# Editing an antibody against a DUF1878 protein

The target is a DUF1878 family protein from Sporosarcina. The site of interest is a mostly helical surface with adjoining loops.

Target sequence: MNSNELFKMINQCVDELDFITARKYMEDNIELVKTHKHRLQRNAQDLFEFVLNSDGRRLTQSEIKVLHAINDYAVHFNIRSFKLMVKEHAGLVSREDTLTYLNQDARALLESMHIVSPIEE

The binder is an antibody Fv, numbered sequentially along each chain.

Starting sequences: VH: QVQLVQSGAEVKKPGSSVKVSCKASGGTFSNFDINWVRQAPGQGLEWMGGIFPFNGNTNYAQKFQGRVTITADKSTSTAYMELSSLRSEDTAVYYCARRPGPGWNRPDALDVWGQGTTVTVSS VL: QSVLTQPPSASGTPGQRVTISCSGSSSIMDYLIINWYQQLPGTAPKLLIYDNNKRPSGVPDRFSGSKSGTSASLAISGLQSEDEADYYCAALDYFNSRWVFGGGIKLTVL

Folding the sequences together gives this model.
Amino acid sequence: MNSNELFKMINQCVDELDFITARKYMEDNIELVKTHKHRLQRNAQDLFEFVLNSDGRRLTQSEIKVLHAINDYAVHFNIRSFKLMVKEHAGLVSREDTLTYLNQDARALLESMHIVSPIEE
Amino acid sequence: QVQLVQSGAEVKKPGSSVKVSCKASGGTFSNFDINWVRQAPGQGLEWMGGIFPFNGNTNYAQKFQGRVTITADKSTSTAYMELSSLRSEDTAVYYCARRPGPGWNRPDALDVWGQGTTVTVSS
Amino acid sequence: QSVLTQPPSASGTPGQRVTISCSGSSSIMDYLIINWYQQLPGTAPKLLIYDNNKRPSGVPDRFSGSKSGTSASLAISGLQSEDEADYYCAALDYFNSRWVFGGGIKLTVL
Repeated sequence: MNSNELFKMINQCVDELDFITARKYMEDNIELVKTHKHRLQRNAQDLFEFVLNSDGRRLTQSEIKVLHAINDYAVHFNIRSFKLMVKEHAGLVSREDTLTYLNQDARALLESMHIVSPIEE
Repeated sequence: QVQLVQSGAEVKKPGSSVKVSCKASGGTFSNFDINWVRQAPGQGLEWMGGIFPFNGNTNYAQKFQGRVTITADKSTSTAYMELSSLRSEDTAVYYCARRPGPGWNRPDALDVWGQGTTVTVSS
Repeated sequence: QSVLTQPPSASGTPGQRVTISCSGSSSIMDYLIINWYQQLPGTAPKLLIYDNNKRPSGVPDRFSGSKSGTSASLAISGLQSEDEADYYCAALDYFNSRWVFGGGIKLTVL
């Protein structure tokens, strides 16, 4: 896969909410992606920052409002807005420490869409 | 302007049920969350539950689960709260309140309140 | 014990600046977005502050909100006799999709 094909595939995976596959491509090609990060679309760059950093930092107020909105869309069955918010915040959603702040409806939706792996325990 | 107008005061006997109405005017009723909050005399505010009229989805405080039923009629822009098996401690003012839908530039708050409905449970 | 705790009362004199508090554990407060409600005697609550520190249209700028660490605060500058009311902090608990209210604080204007 040449570099144009790689970046196209990564951006497509993120657009399709296939973060597991997108992360695998990033991790397998980490130095190439790091050098050419500008070729990722904005939400794919967000996911890549998560790949580069095992971020244990405290959530910002803006990040908390995003988690609130995700939980809210799930409870209201607003699937379109749910998917848009998740796609725009791929890095936040992929953090293990933020998944414990998602309600049962939001976690079930993420798992059924194969966006994240099922939470153990 | 969105307004919420509630049904009138009620006097009930223990063991009976009460159904309070909340009629919305202005705005798009199906897009509001309608929440029910009660206040016993001299006490604070206590959330009971809410409904999203677009799809009829409800959420109830665990304390009231099994005794409270919240419904909505989109054709009349009216929400209802029914509390069954009434006891003297259910004597309170019952409010309905609107939450506008989620949004980055909207208040995520109960921004419009009904006038309240006094329910008295006496033996 | 409630998630949000308020002292039962506060007082001030006309023209004074008064601060009303609302507290919780530090882990809970980090995740809540605090609203404030004013309840005048015999009336329904009214939204005073949302998103920790924002005023809805029609609320005077002498009312201000803040949130830091384990607490949130409502400040009232230029206290007026009509400010005598009960004040509630509140939040939507996004994890459980439920509203939580502080116990309320009675403000007396002397």

All structures and outcomes here reflect how a computer model sees the interface, and none comes from an experiment. Each variant is compared with the parent, the best design so far. The first parent is the starting design, which has no reliable placement on the target.

## Light-chain Y31W

What does a larger aromatic ring do in CDR-L1?

Prediction: Y31W leaves predicted affinity about the same. The tryptophan lies against target I64, L67, H68 and Y101, with a backbone hydrogen bond to H68. These contacts bring no clear advantage, and the parent stays.

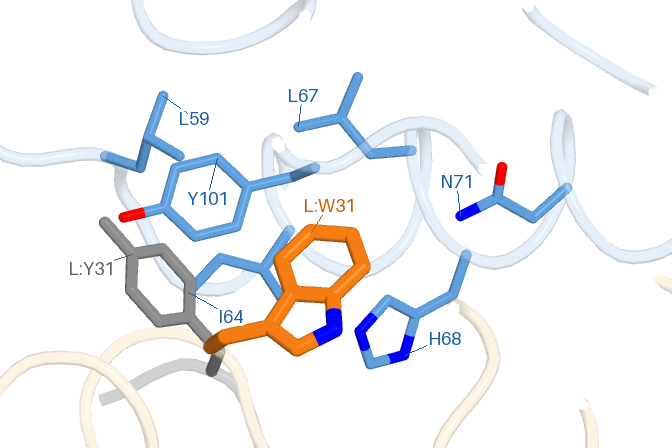
Light-chain Y31W, with the old side chain gray, the new one orange, and target residues including I64, L67, H68 and Y101 blue. The close-ups each come from a single predicted structure, whose polar contacts are dashed; the text follows the consensus of the predictions, so the two can differ.

## Light-chain S97T

Does an extra methyl group matter in CDR-L3?

Prediction: S97T makes little difference to predicted binding and is set aside. The threonine only grazes target V75, perhaps too lightly to matter.

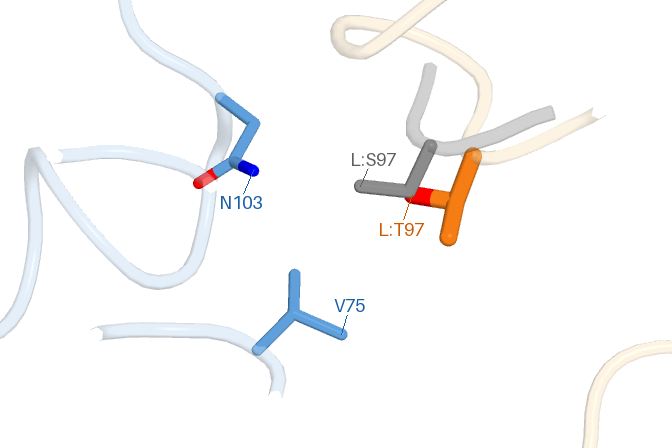
Light-chain S97T with target V75 and N103.

## Heavy-chain F52Y

What follows from adding a hydroxyl to this CDR-H2 ring?

Prediction: With F52Y, predicted affinity is essentially unchanged. Neither design settles into a dependable pose, so there are no contacts to interpret. Phenylalanine remains.

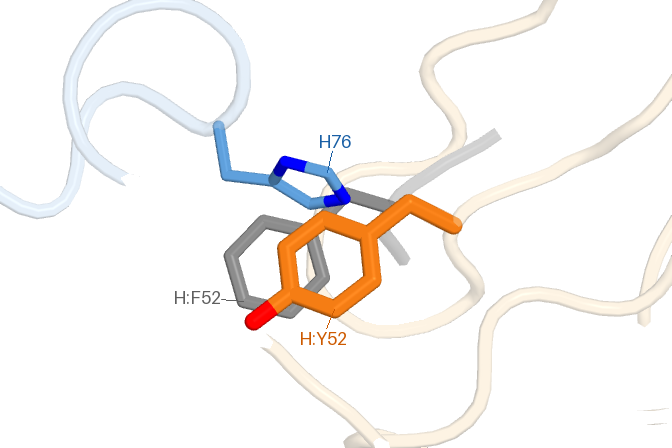
Heavy-chain F52Y with target H76.

## Heavy-chain D108T

How does CDR-H3 respond when an acid becomes a neutral, branched residue?

Prediction: D108T is predicted to weaken binding and is dropped. Placement is uncertain before and after, so contacts cannot explain the loss.

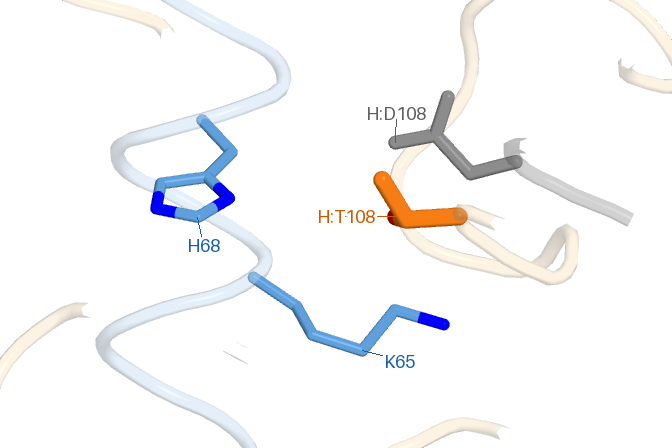
Heavy-chain D108T with target K65 and H68.

## Light-chain D51E

What if a negative charge in CDR-L2 reaches one carbon farther?

Prediction: Predicted affinity holds roughly steady with D51E. Neither design docks convincingly, leaving the charge's role open. The parent keeps aspartate.

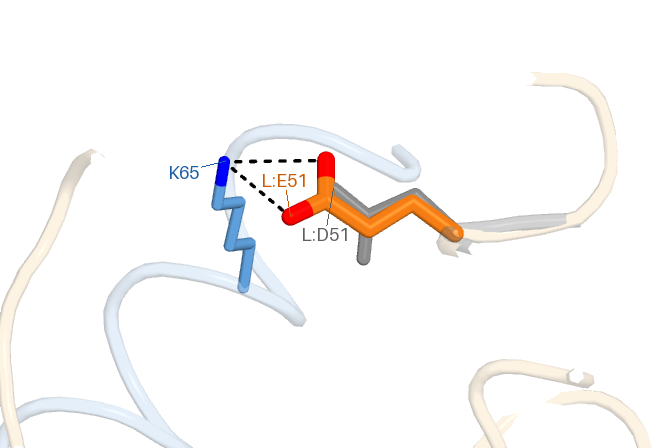
Light-chain D51E with target K65, the old binder laid onto the new pose.

## Light-chain F95L

What happens when a CDR-L3 ring gives way to a smaller aliphatic side chain?

Prediction: F95L is predicted to strengthen binding. Where the parent has no settled pose, the variant rests its leucine against target Y101 and L102. A compact hydrophobic group may suit this meeting of helix and loop. This variant becomes the parent.

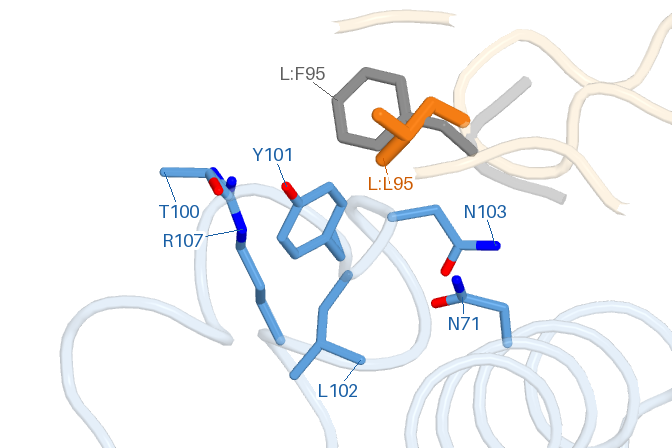
Light-chain F95L with target residues including Y101 and L102.

## Heavy-chain R99Y

Can tyrosine stand in for arginine in CDR-H3?

Prediction: Predicted affinity decreases with R99Y. The parent's arginine forms a salt bridge with target D72, whereas the variant cannot be placed reliably. Losing the positive charge is a likely cause, and arginine stays.

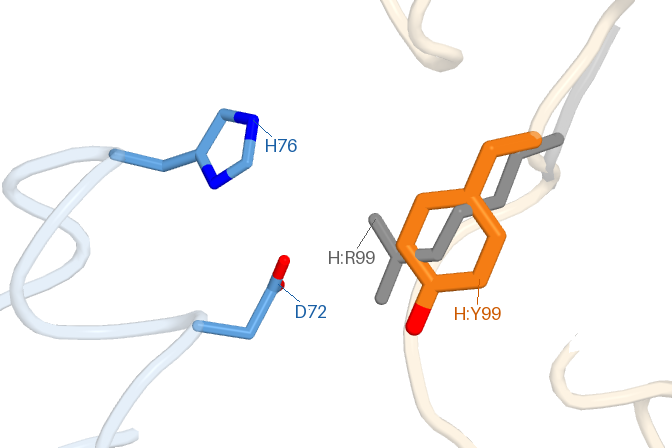
Heavy-chain R99Y with target D72 and H76.

## Light-chain L95Y

How does tyrosine compare with leucine at this CDR-L3 position?

Prediction: L95Y is predicted to weaken binding. Tyrosine still meets target Y101 and L102 and also reaches N103, so touching more residues need not help. Leucine outperforms both aromatic residues tried here, suggesting a preference for its size or shape, and is retained.

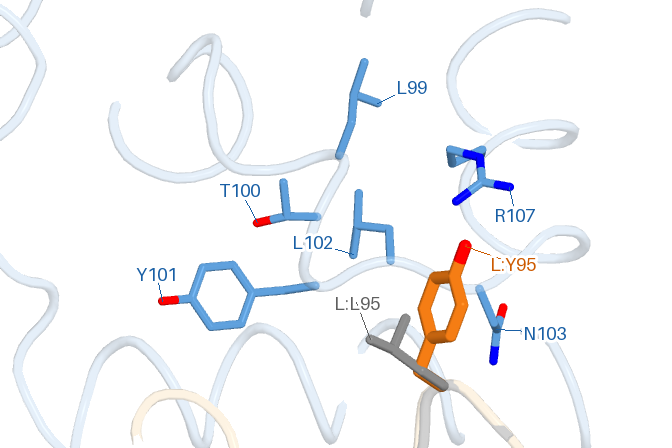
Light-chain L95Y with target residues including Y101, L102 and N103.

## Heavy-chain D108S

What does a small, neutral serine do in place of this CDR-H3 aspartate?

Prediction: D108S leaves predicted affinity about level. Either residue just brushes target H68. Elsewhere, heavy-chain W104 gains packing against target A69 and Y73, and heavy-chain N105 gains a hydrogen bond to target K65, without net benefit. The charge seems dispensable in this parent, but the edit is not kept.

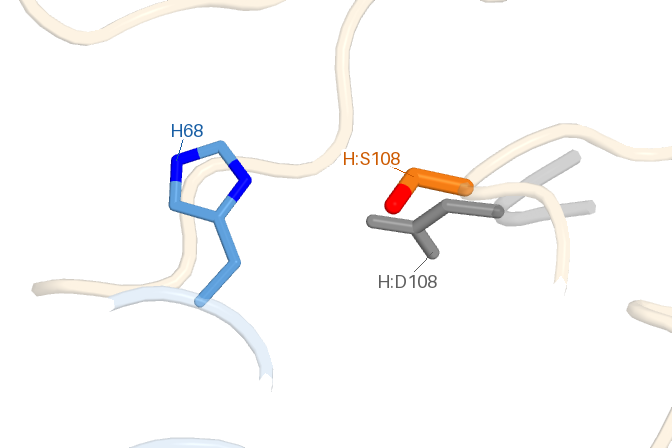
Heavy-chain D108S with target H68.

## Light-chain Y94T

What comes of trading a CDR-L3 tyrosine for a short polar side chain?

Prediction: Predicted affinity increases with Y94T. Tyrosine leans on target H68, N71 and D72. Threonine keeps the packing with H68 and N71, hydrogen-bonds to both, and adds a backbone hydrogen bond to target N103. Light-chain Y31 also gains a hydrogen bond to target H68.

A hydroxyl held near the backbone plausibly fits this polar patch better than a bulky ring. Y94T joins F95L in the parent.

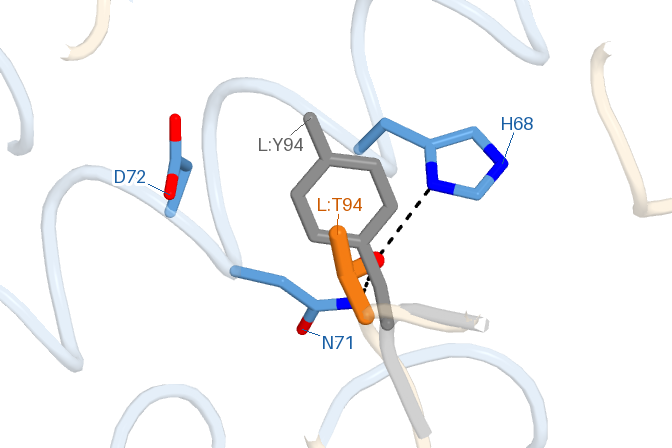
Light-chain Y94T with target H68, N71 and D72.

## Heavy-chain F52L

How does leucine fare in place of the CDR-H2 phenylalanine?

Prediction: F52L is predicted to weaken binding and is discarded. Both residues contact target H76, but heavy-chain N57 loses its hydrogen bond to the backbone of target V75. The flat ring may help position the loop for that bond.

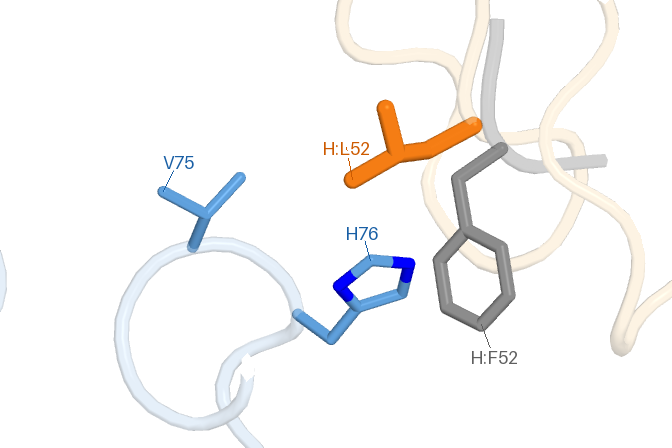
Heavy-chain F52L with target V75 and H76.

## Heavy-chain P102H

What happens when histidine replaces a CDR-H3 proline?

Prediction: With P102H, predicted affinity decreases. Proline nestles against target D72, Y73 and H76, while histidine finds no lasting partner, and heavy-chain W104 loses its packing on target K65.

A new salt bridge from heavy-chain R106 to target D72 and a hydrogen bond from heavy-chain D108 to target H68 do not compensate. Proline, whose rigidity may shape the loop, stays.

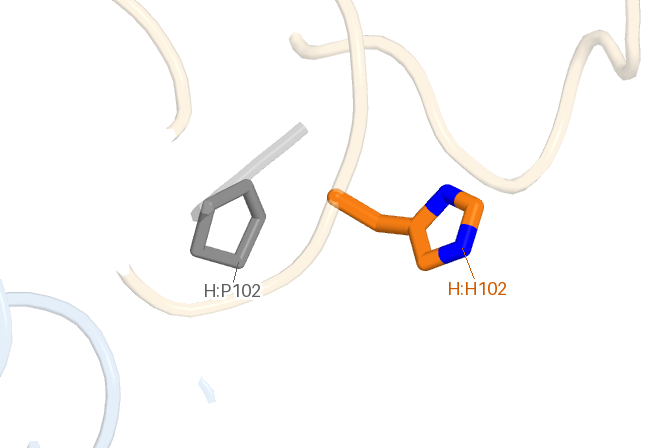
Heavy-chain P102H, the old binder laid onto the new pose, with no target residue near enough to draw.

## Heavy-chain R99S

What does serine do at this CDR-H3 position?

Prediction: R99S is predicted to weaken binding greatly. The salt bridge to target D72 goes, along with any dependable pose. Neither a large nor a small neutral residue replaces arginine, which points to its charge and reach. The parent stands.

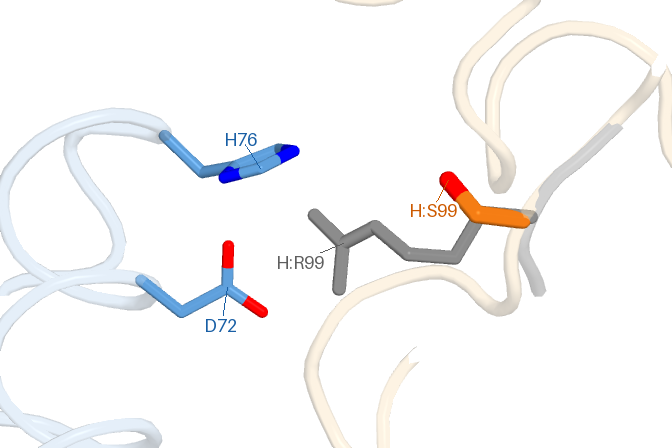
Heavy-chain R99S with target D72 and H76, the variant laid onto the earlier design's pose.

## Light-chain Y31Q

How does a flexible amide compare with the CDR-L1 tyrosine?

Prediction: Y31Q decreases predicted affinity. Glutamine preserves the backbone hydrogen bond to target H68 and the contact with Y101. It gives up tyrosine's packing on H68 and its other hydrogen bonds to H68 and N71. The lost ring surface probably contributes, and the edit is dropped.

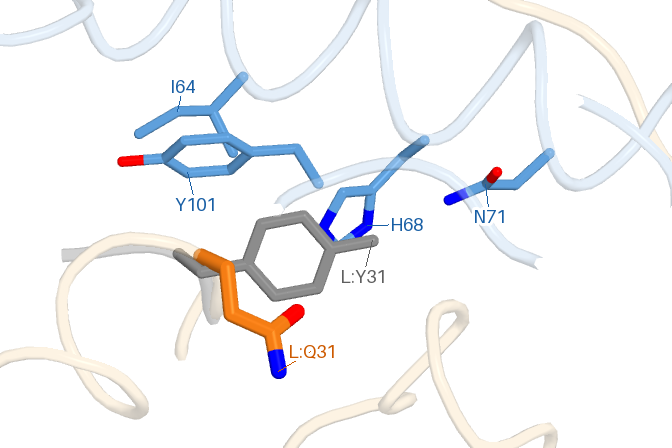
Light-chain Y31Q with target I64, H68, N71 and Y101.

## Heavy-chain F52Q

What if the CDR-H2 phenylalanine becomes a polar amide?

Prediction: Binding is predicted to weaken with F52Q, so the parent stays. Glutamine maintains contact with target H76 and adds a hydrogen bond to it. Heavy-chain R106 gains a salt bridge to target D72, and heavy-chain D108 a hydrogen bond to target H68.

However, hydrogen bonds from heavy-chain N57 to the target V75 backbone and from light-chain T94 to target H68 disappear, as does packing of heavy-chain P102 on target Y73. As with leucine, removing the ring seems to unsettle other contacts.

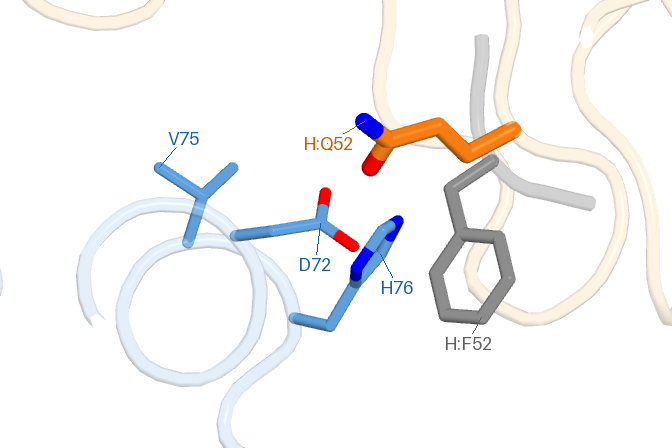
Heavy-chain F52Q with target D72, V75 and H76.

## Light-chain Y31W with Y94T and F95L

What does tryptophan do in CDR-L1 of the present parent?

Prediction: Y31W is predicted to strengthen binding greatly, and this variant becomes the parent. Tryptophan keeps the packing on target H68 and Y101 and the backbone hydrogen bond to H68. It trades tyrosine's other hydrogen bonds, to H68 and N71, for contact with target I64 and L67. Light-chain N52 also gains a hydrogen bond to target Q61.

Covering more hydrophobic surface probably outweighs the lost bonds. Yet tryptophan makes the same contacts in the starting background with no clear gain. Its benefit appears to depend on one or both CDR-L3 edits, perhaps because they steady the pose.

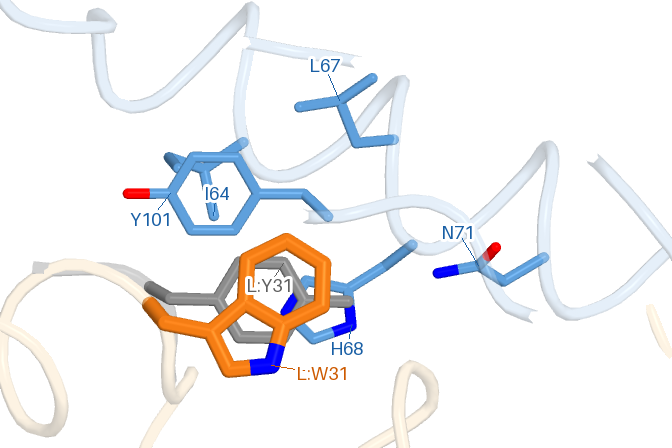
Light-chain Y31W with target I64, L67, H68, N71 and Y101, the old binder laid onto the new pose.

## The resulting design

The best design carries light-chain Y31W, Y94T and F95L with an unchanged heavy chain. Its predicted affinity is far above that of the start, and its interface is modelled with confidence.

Final sequences: VH: QVQLVQSGAEVKKPGSSVKVSCKASGGTFSNFDINWVRQAPGQGLEWMGGIFPFNGNTNYAQKFQGRVTITADKSTSTAYMELSSLRSEDTAVYYCARRPGPGWNRPDALDVWGQGTTVTVSS VL: QSVLTQPPSASGTPGQRVTISCSGSSSIMDWLIINWYQQLPGTAPKLLIYDNNKRPSGVPDRFSGSKSGTSASLAISGLQSEDEADYYCAALDTLNSRWVFGGGIKLTVL

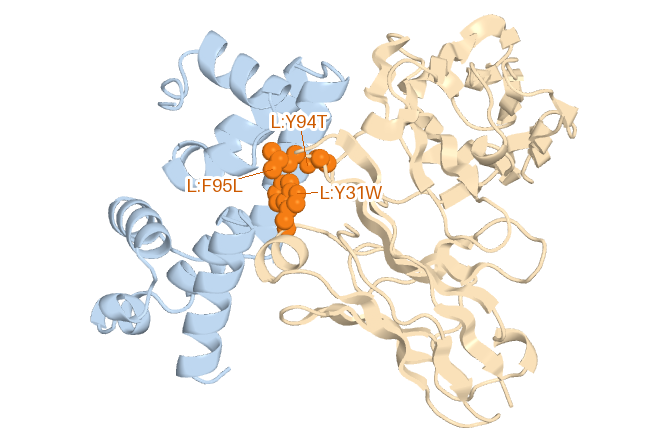
The whole final complex, with the target pale blue, the binder pale orange and side chains that differ from the start as orange spheres.

## What does this target want from a binder?

On the light chain, the predictions favor a broad aromatic at 31, covering target I64, L67, H68 and Y101. They pair it with a short hydrogen-bonding residue at 94 for target H68 and N71, and a compact hydrophobic one at 95 for target Y101 and L102.

On the heavy chain, they favor arginine at 99 opposite target D72, proline at 102 against target Y73 and H76, and an aromatic at 52 beside target H76.

The final model also sets heavy-chain W104 against target K65, V66, A69 and M85, and forms salt bridges from light-chain D30 and D51 to target R58 and K65, respectively. No variant establishes how much these contribute.

The predictions argue against neutralizing heavy-chain 99, removing the rings at heavy-chain 52 or light-chain 31, replacing heavy-chain P102 with histidine, or putting aromatics at light-chain 94 and 95. They also favor judging each edit across the whole interface, since a new hydrogen bond can come with losses elsewhere, and an edit that is neutral in one parent can matter in another.